Editing a nanobody against an Actinomycetes protein

Our target is an unannotated protein from an Actinomycetes bacterium, possibly just one domain of it. The site is largely helical, with neighbouring loops, and mixes nonpolar, polar and charged side chains.

Here is the target sequence: MRESKTAESQKTPRSRLLADAATLIIAKHGSRGLTHRAVDNATNLPEGSTSNLFRTRADLMSAVLNAHVERELAIMDSVGAMDSVGTIDEAASLIATVIESLASAESLHLTTARYEIYLEGLRQEPFQVLIAQVRTRFLAIGVGLLNDLNLPSDDYIATGLVSLVEGLTANQVFHSGAALNKKDLKALITAFLNSLKTI

And here is the starting nanobody, our binder: QVQLVESGGGLVQPRGSLRLSCAASGFTIDRYAISWYRQAPGKEREMVSTIGPNDSFINYSDSVKGRFTISRDNAKNTVYLHMNSLKPEDTAVYYCNAFRYGPDPWGQGTQVTVSS

The two are predicted to dock like this:
């Protein structure tokens, strides 16, 4: 008889500790630095602690991506809740703030780890699955936002919005000497959203 | 109170079928993305299928594509996962999650066991 665990057991304080360590390892040493042993050592836990909760490397990567998603959602919540956005100006301000937060020193390790996992996903199907799961959540956010603004929310439009946000974030991270300030980020996002009124 | 309740799990023979239900109370599901996830023993929870807000998109993991179908019934405030051609590898606890912007409700899960 196989023992099954509930979803709640995978979000224990220990599982969060291990996922955070995995994130830092990827951010510092790249995806190839991530092993169960490296996580056990970084957390000063007995050998086997990580494999007990995350059996495979893909399971560790999933935990890292899930931690990233949770951080992004917490940022959105902290800057005034998406449910209160009723205008394009408000939406653009919120998105610009989220982009700034993701590129900030506080969040850079999560954003860097995400890029490492995305690159791995180009070459390995289990990571493509993880990336698709994360993308689906942000696509749902984009659709919801467009609907709340009474804008078109067809799949390609929501994909465009998500892709714009991802691209602006990458600019802030990889080209920090040419990083856009919040005003210019907001202006670009506003222009994109306004352009949807004519479709 | 906001709540999701999964049902329809059970023991099934290989190549068999089940229909899972995710019934919502305390909110209406039409503006939510509803995802089915599953978690096998010793594995990370993985997404199985998602239906977007207002049926704007439907996604399936490669492992279930062509075998599982997700659908939404707004009148019953319920999402279904129709599972066909079941394999022992599909054995897991299945959870639904309603997602819109932030942390959103999860159900308690329903066990699906496909005998070997």
């Amino acid at each position: 008889m196989r023992e099954s665990k509930t979803a709640e057991s995978q979000k224990t304080p220990r599982s969060r500790l291990l996922a955070d360590a995995a994130t830092l390892i990827i951010a510092k040493h790249g995806s190839r630095g991530l092993t169960h042993r490296a996580v056990d050592n970084a957390t000063n836990l007995p050998e086997g602690s990580t494999s007990n909760l995350f059996r495979t490397r893909a399971d560790l990567m999933s935990a890292v991506l899930n931690a990233h998603v949770e951080r992004e959602l917490a940022i959105m919540d902290s800057v005034g809740a998406m449910d209160s956005v009723g205008t394009i100006d408000e939406a653009a301000s919120l998105i610009a703030t989220v982009i700034e937060s993701l590129a900030s020193a506080e969040s850079l390790h999560l954003t860097t780890a995400r890029y490492e996992i995305y690159l791995e996903g180009l070459r390995q199907e289990p990571f493509q699955v993880l990336i698709a799961q994360v993308r689906t959540r942000f696509l749902a956010i984009g659709v919801g936002l467009l609907n709340d603004l009474n804008l078109p929310s067809d799949d390609y439009i929501a994909t465009g919005l998500v892709s714009l946000v991802e691209g602006l974030t990458a600019n802030q991270v990889f080209h920090s000497g040419a990083a856009l300030n919040k005003k210019d980020l907001k202006a670009l996002i506003t222009a994109f959203l306004n352009s949807l009124k004519t479709i | 109170q906001v709540q999701l309740v999964e049902s329809g799990g059970g023991l099934v023979q290989p190549r068999g079928s089940l229909r899972l239900s995710c019934a919502a109370s305390g909110f209406t599901i039409d503006r939510y993305a509803i995802s089915w996830y599953r978690q096998a023993p010793g594995k990370e929870r993985e997404m199985v299928s998602t239906i977007g807000p207002n049926d704007s998109f439907i996604n399936y993991s490669d492992s279930v594509k062509g075998r599982f179908t997700i659908s939404r019934d707004n009148a019953k405030n319920t999402v279904y996962l129709h599972m066909n051609s079941l394999k022992p590898e599909d054995t897991a606890v299945y959870y639904c999650n309603a997602f819109r912007y932030g942390p959103d409700p999860w159900g308690q899960g329903t066990q699906v066991t496909v005998s070997s």

We number sequentially along each chain, without an antibody numbering scheme. Every structure and outcome here comes from computer prediction, with nothing measured in an assay. Each design is made from the best one so far, the parent sequence, and compared with it.

We begin with P53T, in CDR2, and the binder is predicted to hold the target much more tightly. The binder's Pro53 rests against the target's Ala140 and Val143. Threonine instead lies against Gly144 and hydrogen bonds to Asn147, while the binder's Asn97 gains a hydrogen bond to the target's Arg137. A small side chain with a hydroxyl seems to suit this spot, where a flat stretch of helix meets a polar residue. We carry P53T forward.

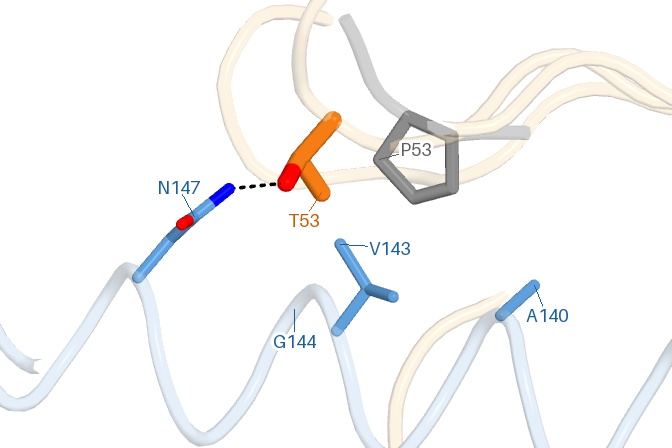
P53T near the target's Ala140, Val143, Gly144 and Asn147, with the old side chain gray, the new one orange and target residues blue. Throughout, dashed lines are the polar contacts of just the one model drawn; the text counts only contacts that most of the models share.

The variant with R100H and D104W, both in CDR3, shows far poorer predicted binding. In the parent sequence, Arg100 forms salt bridges with the target's Asp83 and Asp148, and Asp104 with its Arg137. Histidine is shorter than arginine and mostly neutral, and tryptophan is bulky and uncharged. The variant cannot be placed reliably on the target. Lost charge pairing is a plausible cause, though we cannot divide the blame.

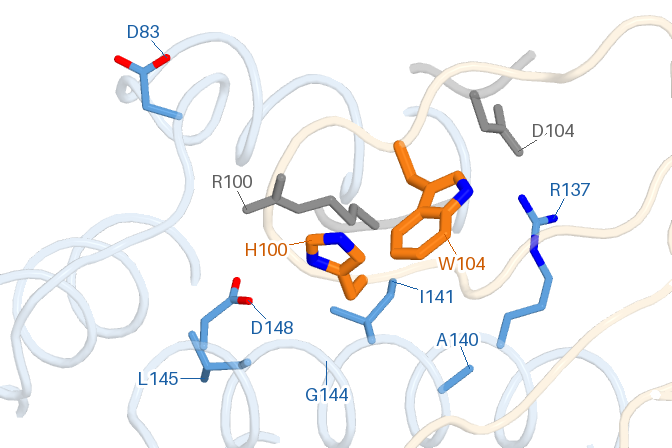
R100H and D104W, with target residues including Asp83, Arg137 and Asp148.

Following F57P and Y101Q, predicted affinity decreases sharply, and no convincing complex emerges. In the parent sequence, CDR2's Phe57 covers the target's Thr136, Leu139, Ala140 and Val143. Tyr101, in CDR3, nestles among the target's Met76, Met82, Val85, Ile141 and Leu145 and hydrogen bonds to Asp148. Each edit takes an aromatic ring off a largely nonpolar patch, so either could be responsible.

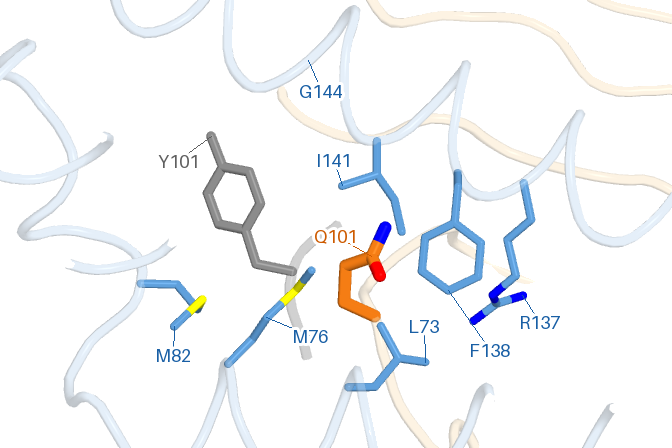
Y101Q laid onto the earlier pose, near the target's Met76, Met82 and Ile141.

Consider Y32W, in CDR1. Relative to the parent sequence, modelled affinity is raised. Neither tyrosine nor tryptophan keeps a steady contact with the target, so direct contacts don't explain this. Elsewhere, the binder's Arg31 gains a hydrogen bond to the target's Ser84, and its Asn54 settles against Val143. Perhaps the larger ring adjusts how the loops sit. Y32W joins the parent sequence.

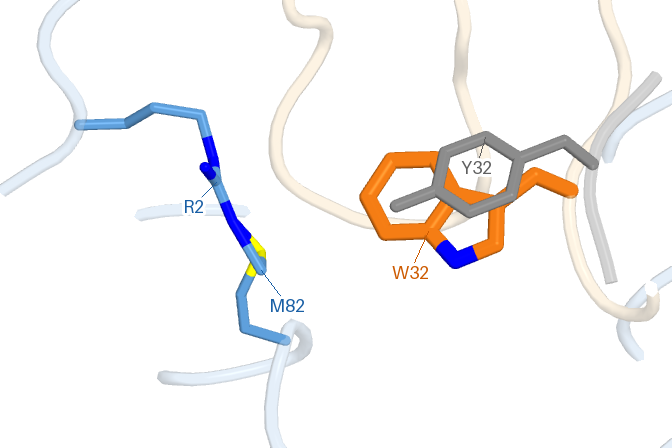
Y32W, with the target's Arg2 and Met82.

With F57Q and D104N, the binder is expected to bind much more loosely. Gln57 hydrogen bonds to the target's Asp155 but gives up the ring's nonpolar packing. Asn104 loses the salt bridge to the target's Arg137 and only grazes the surface. The binder also shifts, and its Arg31 parts from Ser84 and Asp148. The new hydrogen bonds apparently fall well short of replacing all that.

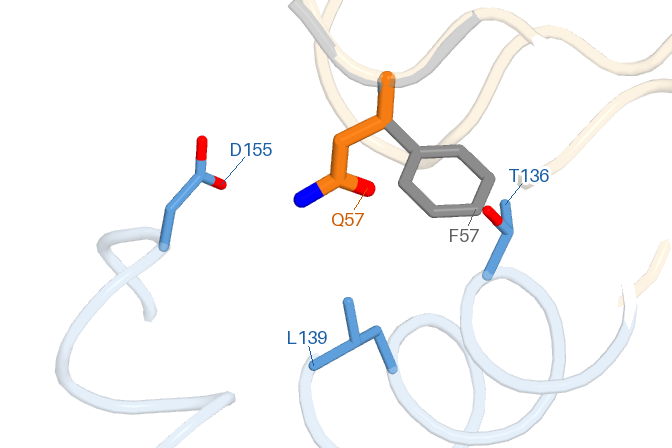
F57Q, with the old binder laid onto the new pose, beside the target's Thr136, Leu139 and Asp155.

The design with I34V and F99I shows much weaker computed binding, and its position on the target is uncertain. Ile34, in CDR1, has no lasting target contact in the parent sequence, whereas Phe99, in CDR3, lies across the target's Arg137, Ala140 and Ile141. That makes the lost ring the more obvious suspect, but trimming residue 34 could also disturb the nanobody's own packing.

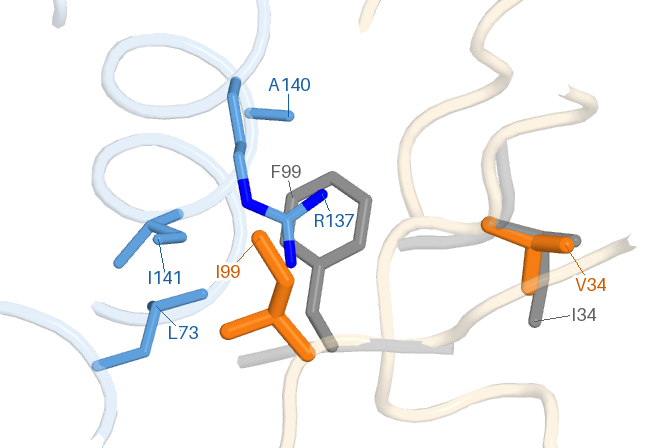
F99I and I34V laid onto the earlier pose, with the target's Leu73, Arg137, Ala140 and Ile141.

After F57I and R100L, expected affinity drops steeply, with no dependable binding arrangement. Isoleucine keeps position 57 hydrophobic but offers less surface to the target's Leu139 and Val143. Leucine at 100 cannot make arginine's salt bridge to the target's Asp148. Because the edits come together, we cannot tell how isoleucine would fare alone.

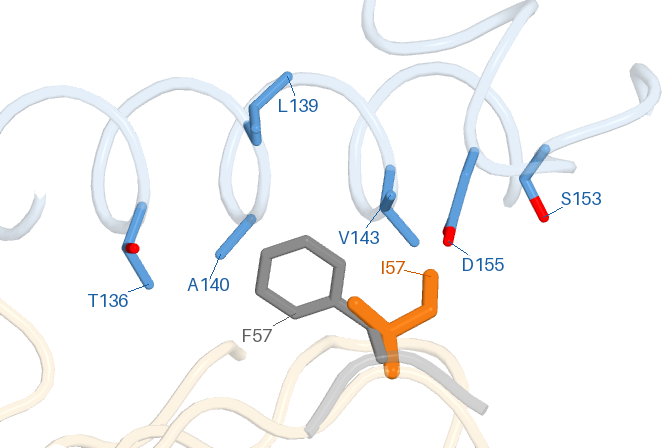
F57I laid onto the earlier pose, near the target's Thr136, Leu139, Ala140 and Val143.

Take R31K, in CDR1. Predicted affinity is greatly lowered, and the binder finds no well-defined position. Arg31 makes a salt bridge with the target's Asp148 and a hydrogen bond to Ser84. Lysine keeps the charge, so charge alone seems insufficient. Arginine's longer reach and its flat guanidinium group, which donates hydrogen bonds in several directions, probably matter here.

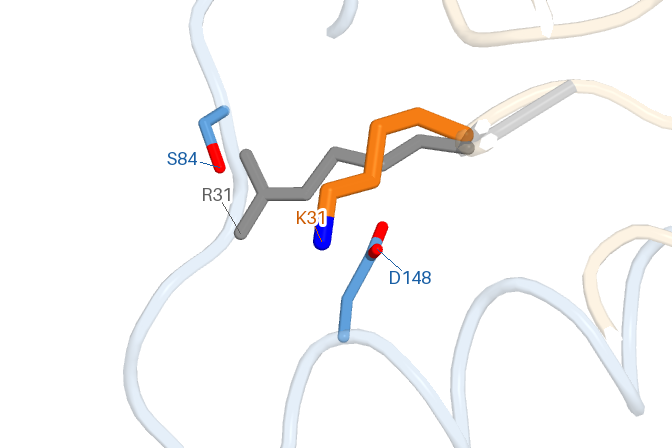
R31K laid onto the earlier pose, with the target's Ser84 and Asp148.

With N54D and F99I, the binder is modelled as binding far less tightly, and its placement is unresolved. Asn54, in CDR2, touches the target's Val143 and hydrogen bonds to Ser153, including its backbone. Aspartate removes a side-chain donor and brings negative charge near the target's Asp154 and Asp155. That looks unfavorable, but the Phe99 ring is missing too.

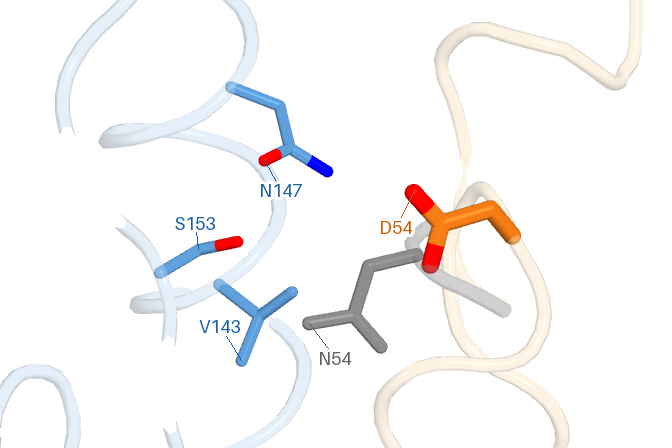
N54D laid onto the earlier pose, with the target's Val143, Asn147 and Ser153.

The variant carrying F99I alone shows far poorer predicted binding, again without a trustworthy complex. Now we have the edit isolated. Isoleucine is hydrophobic too, but its branched shape probably cannot cover the target's Arg137, Ala140 and Ile141 as a flat ring does. This edit could account for both earlier losses that include it, so I34V and N54D remain unjudged.

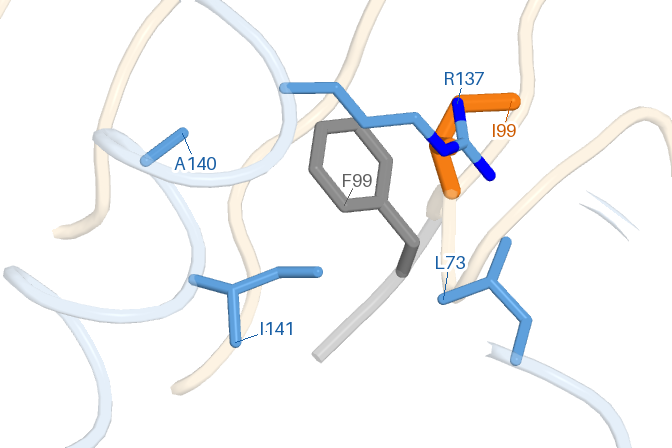
F99I laid onto the earlier pose, with the target's Leu73, Arg137, Ala140 and Ile141.

Following D55G in CDR2 and P105F in CDR3, computed affinity increases. Asp55 has no steady target contact and Pro105 just brushes the target's Ser4, while neither replacement makes a lasting contact. The backbone of the binder's Asn54 does gain a hydrogen bond to the target's Asn147. Glycine may let that turn relax, or removing an acid may help near an acidic loop, but neither edit is tested alone. Both go forward.

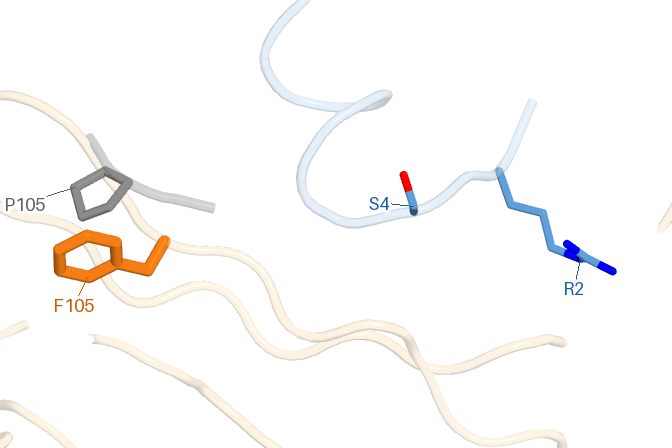
P105F, with the target's Arg2 and Ser4.

Now consider F99I with P103R. Modelled affinity is substantially lowered. Ile99 keeps the target's Ala140 but loses Arg137 and Ile141. In CDR3, Pro103 lightly touches the target's Asp77, and Arg103 finds no steady partner. The binder moves, separating its Arg31 from Asp148 and its Thr53 from Asn147. Given what F99I does alone, this says little about arginine at 103.

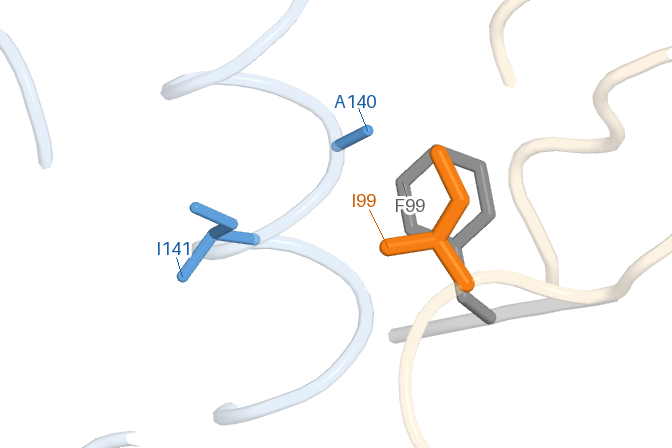
F99I, with the old binder laid onto the new pose, beside the target's Ala140 and Ile141.

With G102L, in CDR3, the binder is predicted to bind more loosely. Gly102 skims the target's Met76, while leucine makes no stable contact, and the neighbouring Tyr101 stops packing against the target's Asp148. Glycine allows backbone angles that other residues resist, which may help this loop present its tyrosine.

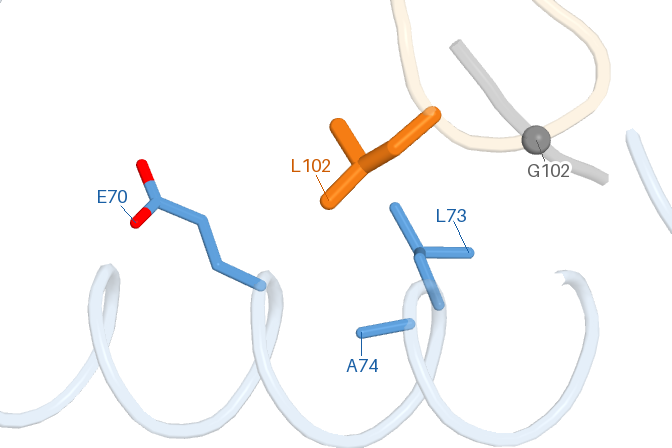
G102L, with the old binder laid onto the new pose, near the target's Glu70, Leu73 and Ala74.

The F57G variant shows much poorer expected binding. The packing against the target's Thr136, Leu139, Ala140 and Val143 disappears, leaving only a faint touch on Asp155. The binder's Thr53 and Asn54 lose contacts as well. With position 57 changed alone, we can infer that the ring both covers this patch and steadies the rest of CDR2.

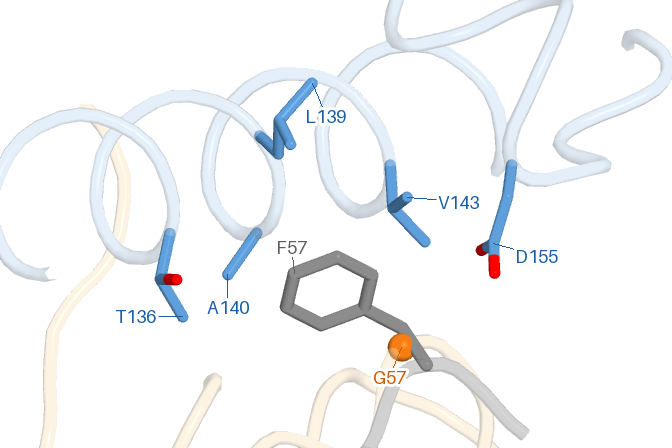
F57G, with the target's Thr136, Leu139, Ala140, Val143 and Asp155.

After N59D and D104G, predicted affinity is roughly maintained. In CDR2, Asp59 keeps asparagine's packing on the target's Thr136 and adds a hydrogen bond to it. Gly104 gives up the salt bridge to the target's Arg137, but the binder shifts, and the backbone at its positions 102 and 103 hydrogen bonds to that arginine instead. These changes may offset one another, suggesting that the salt bridge is replaceable. The parent sequence stays.

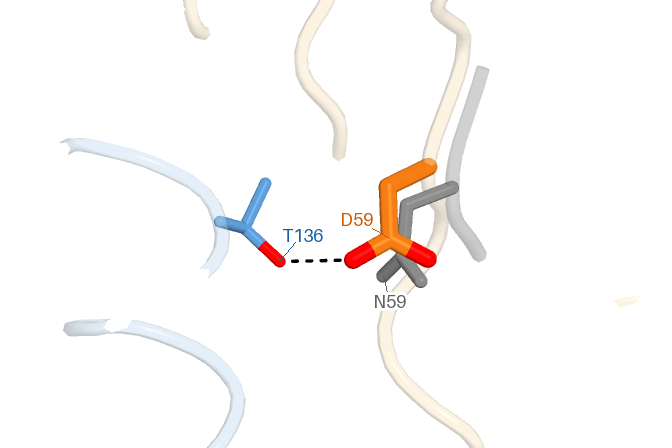
N59D, with the target's Thr136.

Consider S56R, in CDR2, with P103R. Computed affinity is raised. Ser56 has no steady contact, whereas Arg56 forms a salt bridge with the target's Asp154. Arg103 replaces proline's light touch with salt bridges to the target's Asp77 and Asp83, this time with Phe99 in place. The binder shifts and sheds some contacts, including that of its Thr53 with Gly144. Pairing with acids around the site probably outweighs this, though neither arginine can take sole credit. We keep both.

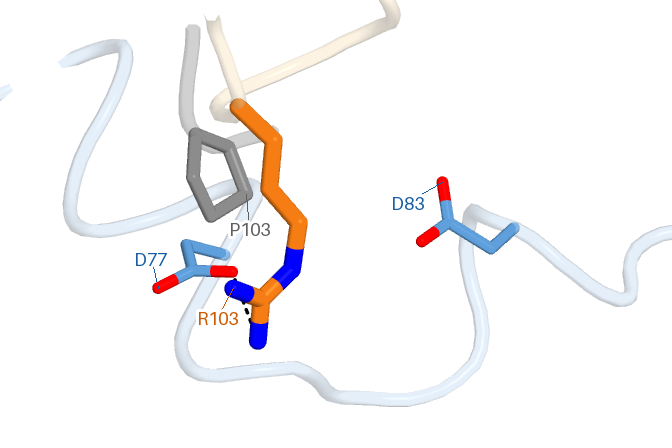
P103R, with the target's Asp77 and Asp83.

That gives us the best design overall, carrying Y32W, P53T, D55G, S56R, P103R and P105F. It is predicted to bind far better than the start, through a confidently modelled interface.

Here is its sequence: QVQLVESGGGLVQPRGSLRLSCAASGFTIDRWAISWYRQAPGKEREMVSTIGTNGRFINYSDSVKGRFTISRDNAKNTVYLHMNSLKPEDTAVYYCNAFRYGRDFWGQGTQVTVSS

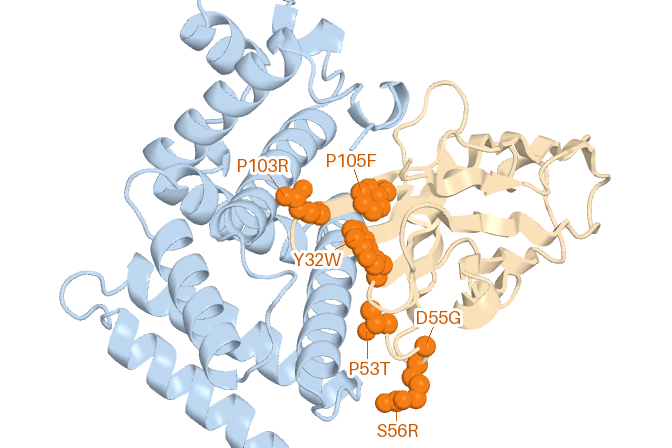
The final complex, with the target pale blue, the binder pale orange and the side chains that differ from the start as orange spheres.

So what does this target want? The predictions favor aromatic rings on its helix from Thr136 to Leu145, with the binder's Phe57 over Leu139 and Val143, and its Phe99 over Arg137 and Ile141. Tyr101 appears to serve similarly near the target's Met82 and Leu145, though it is never changed alone. They also favor threonine at binder position 53, hydrogen bonding to the target's Asn147.

Around that core, the predictions favor arginines facing the target's acids: binder position 31 for Asp148 and, on evidence from paired edits only, 100 for Asp83 and Asp148, 56 for Asp154, and 103 for Asp77 and Asp83. Trp32 and the combination of Gly55 and Phe105 seem to help indirectly. What the predictions discourage is giving up the rings at 57 or 99, treating lysine as a stand-in for Arg31, or putting a bulky leucine in place of Gly102.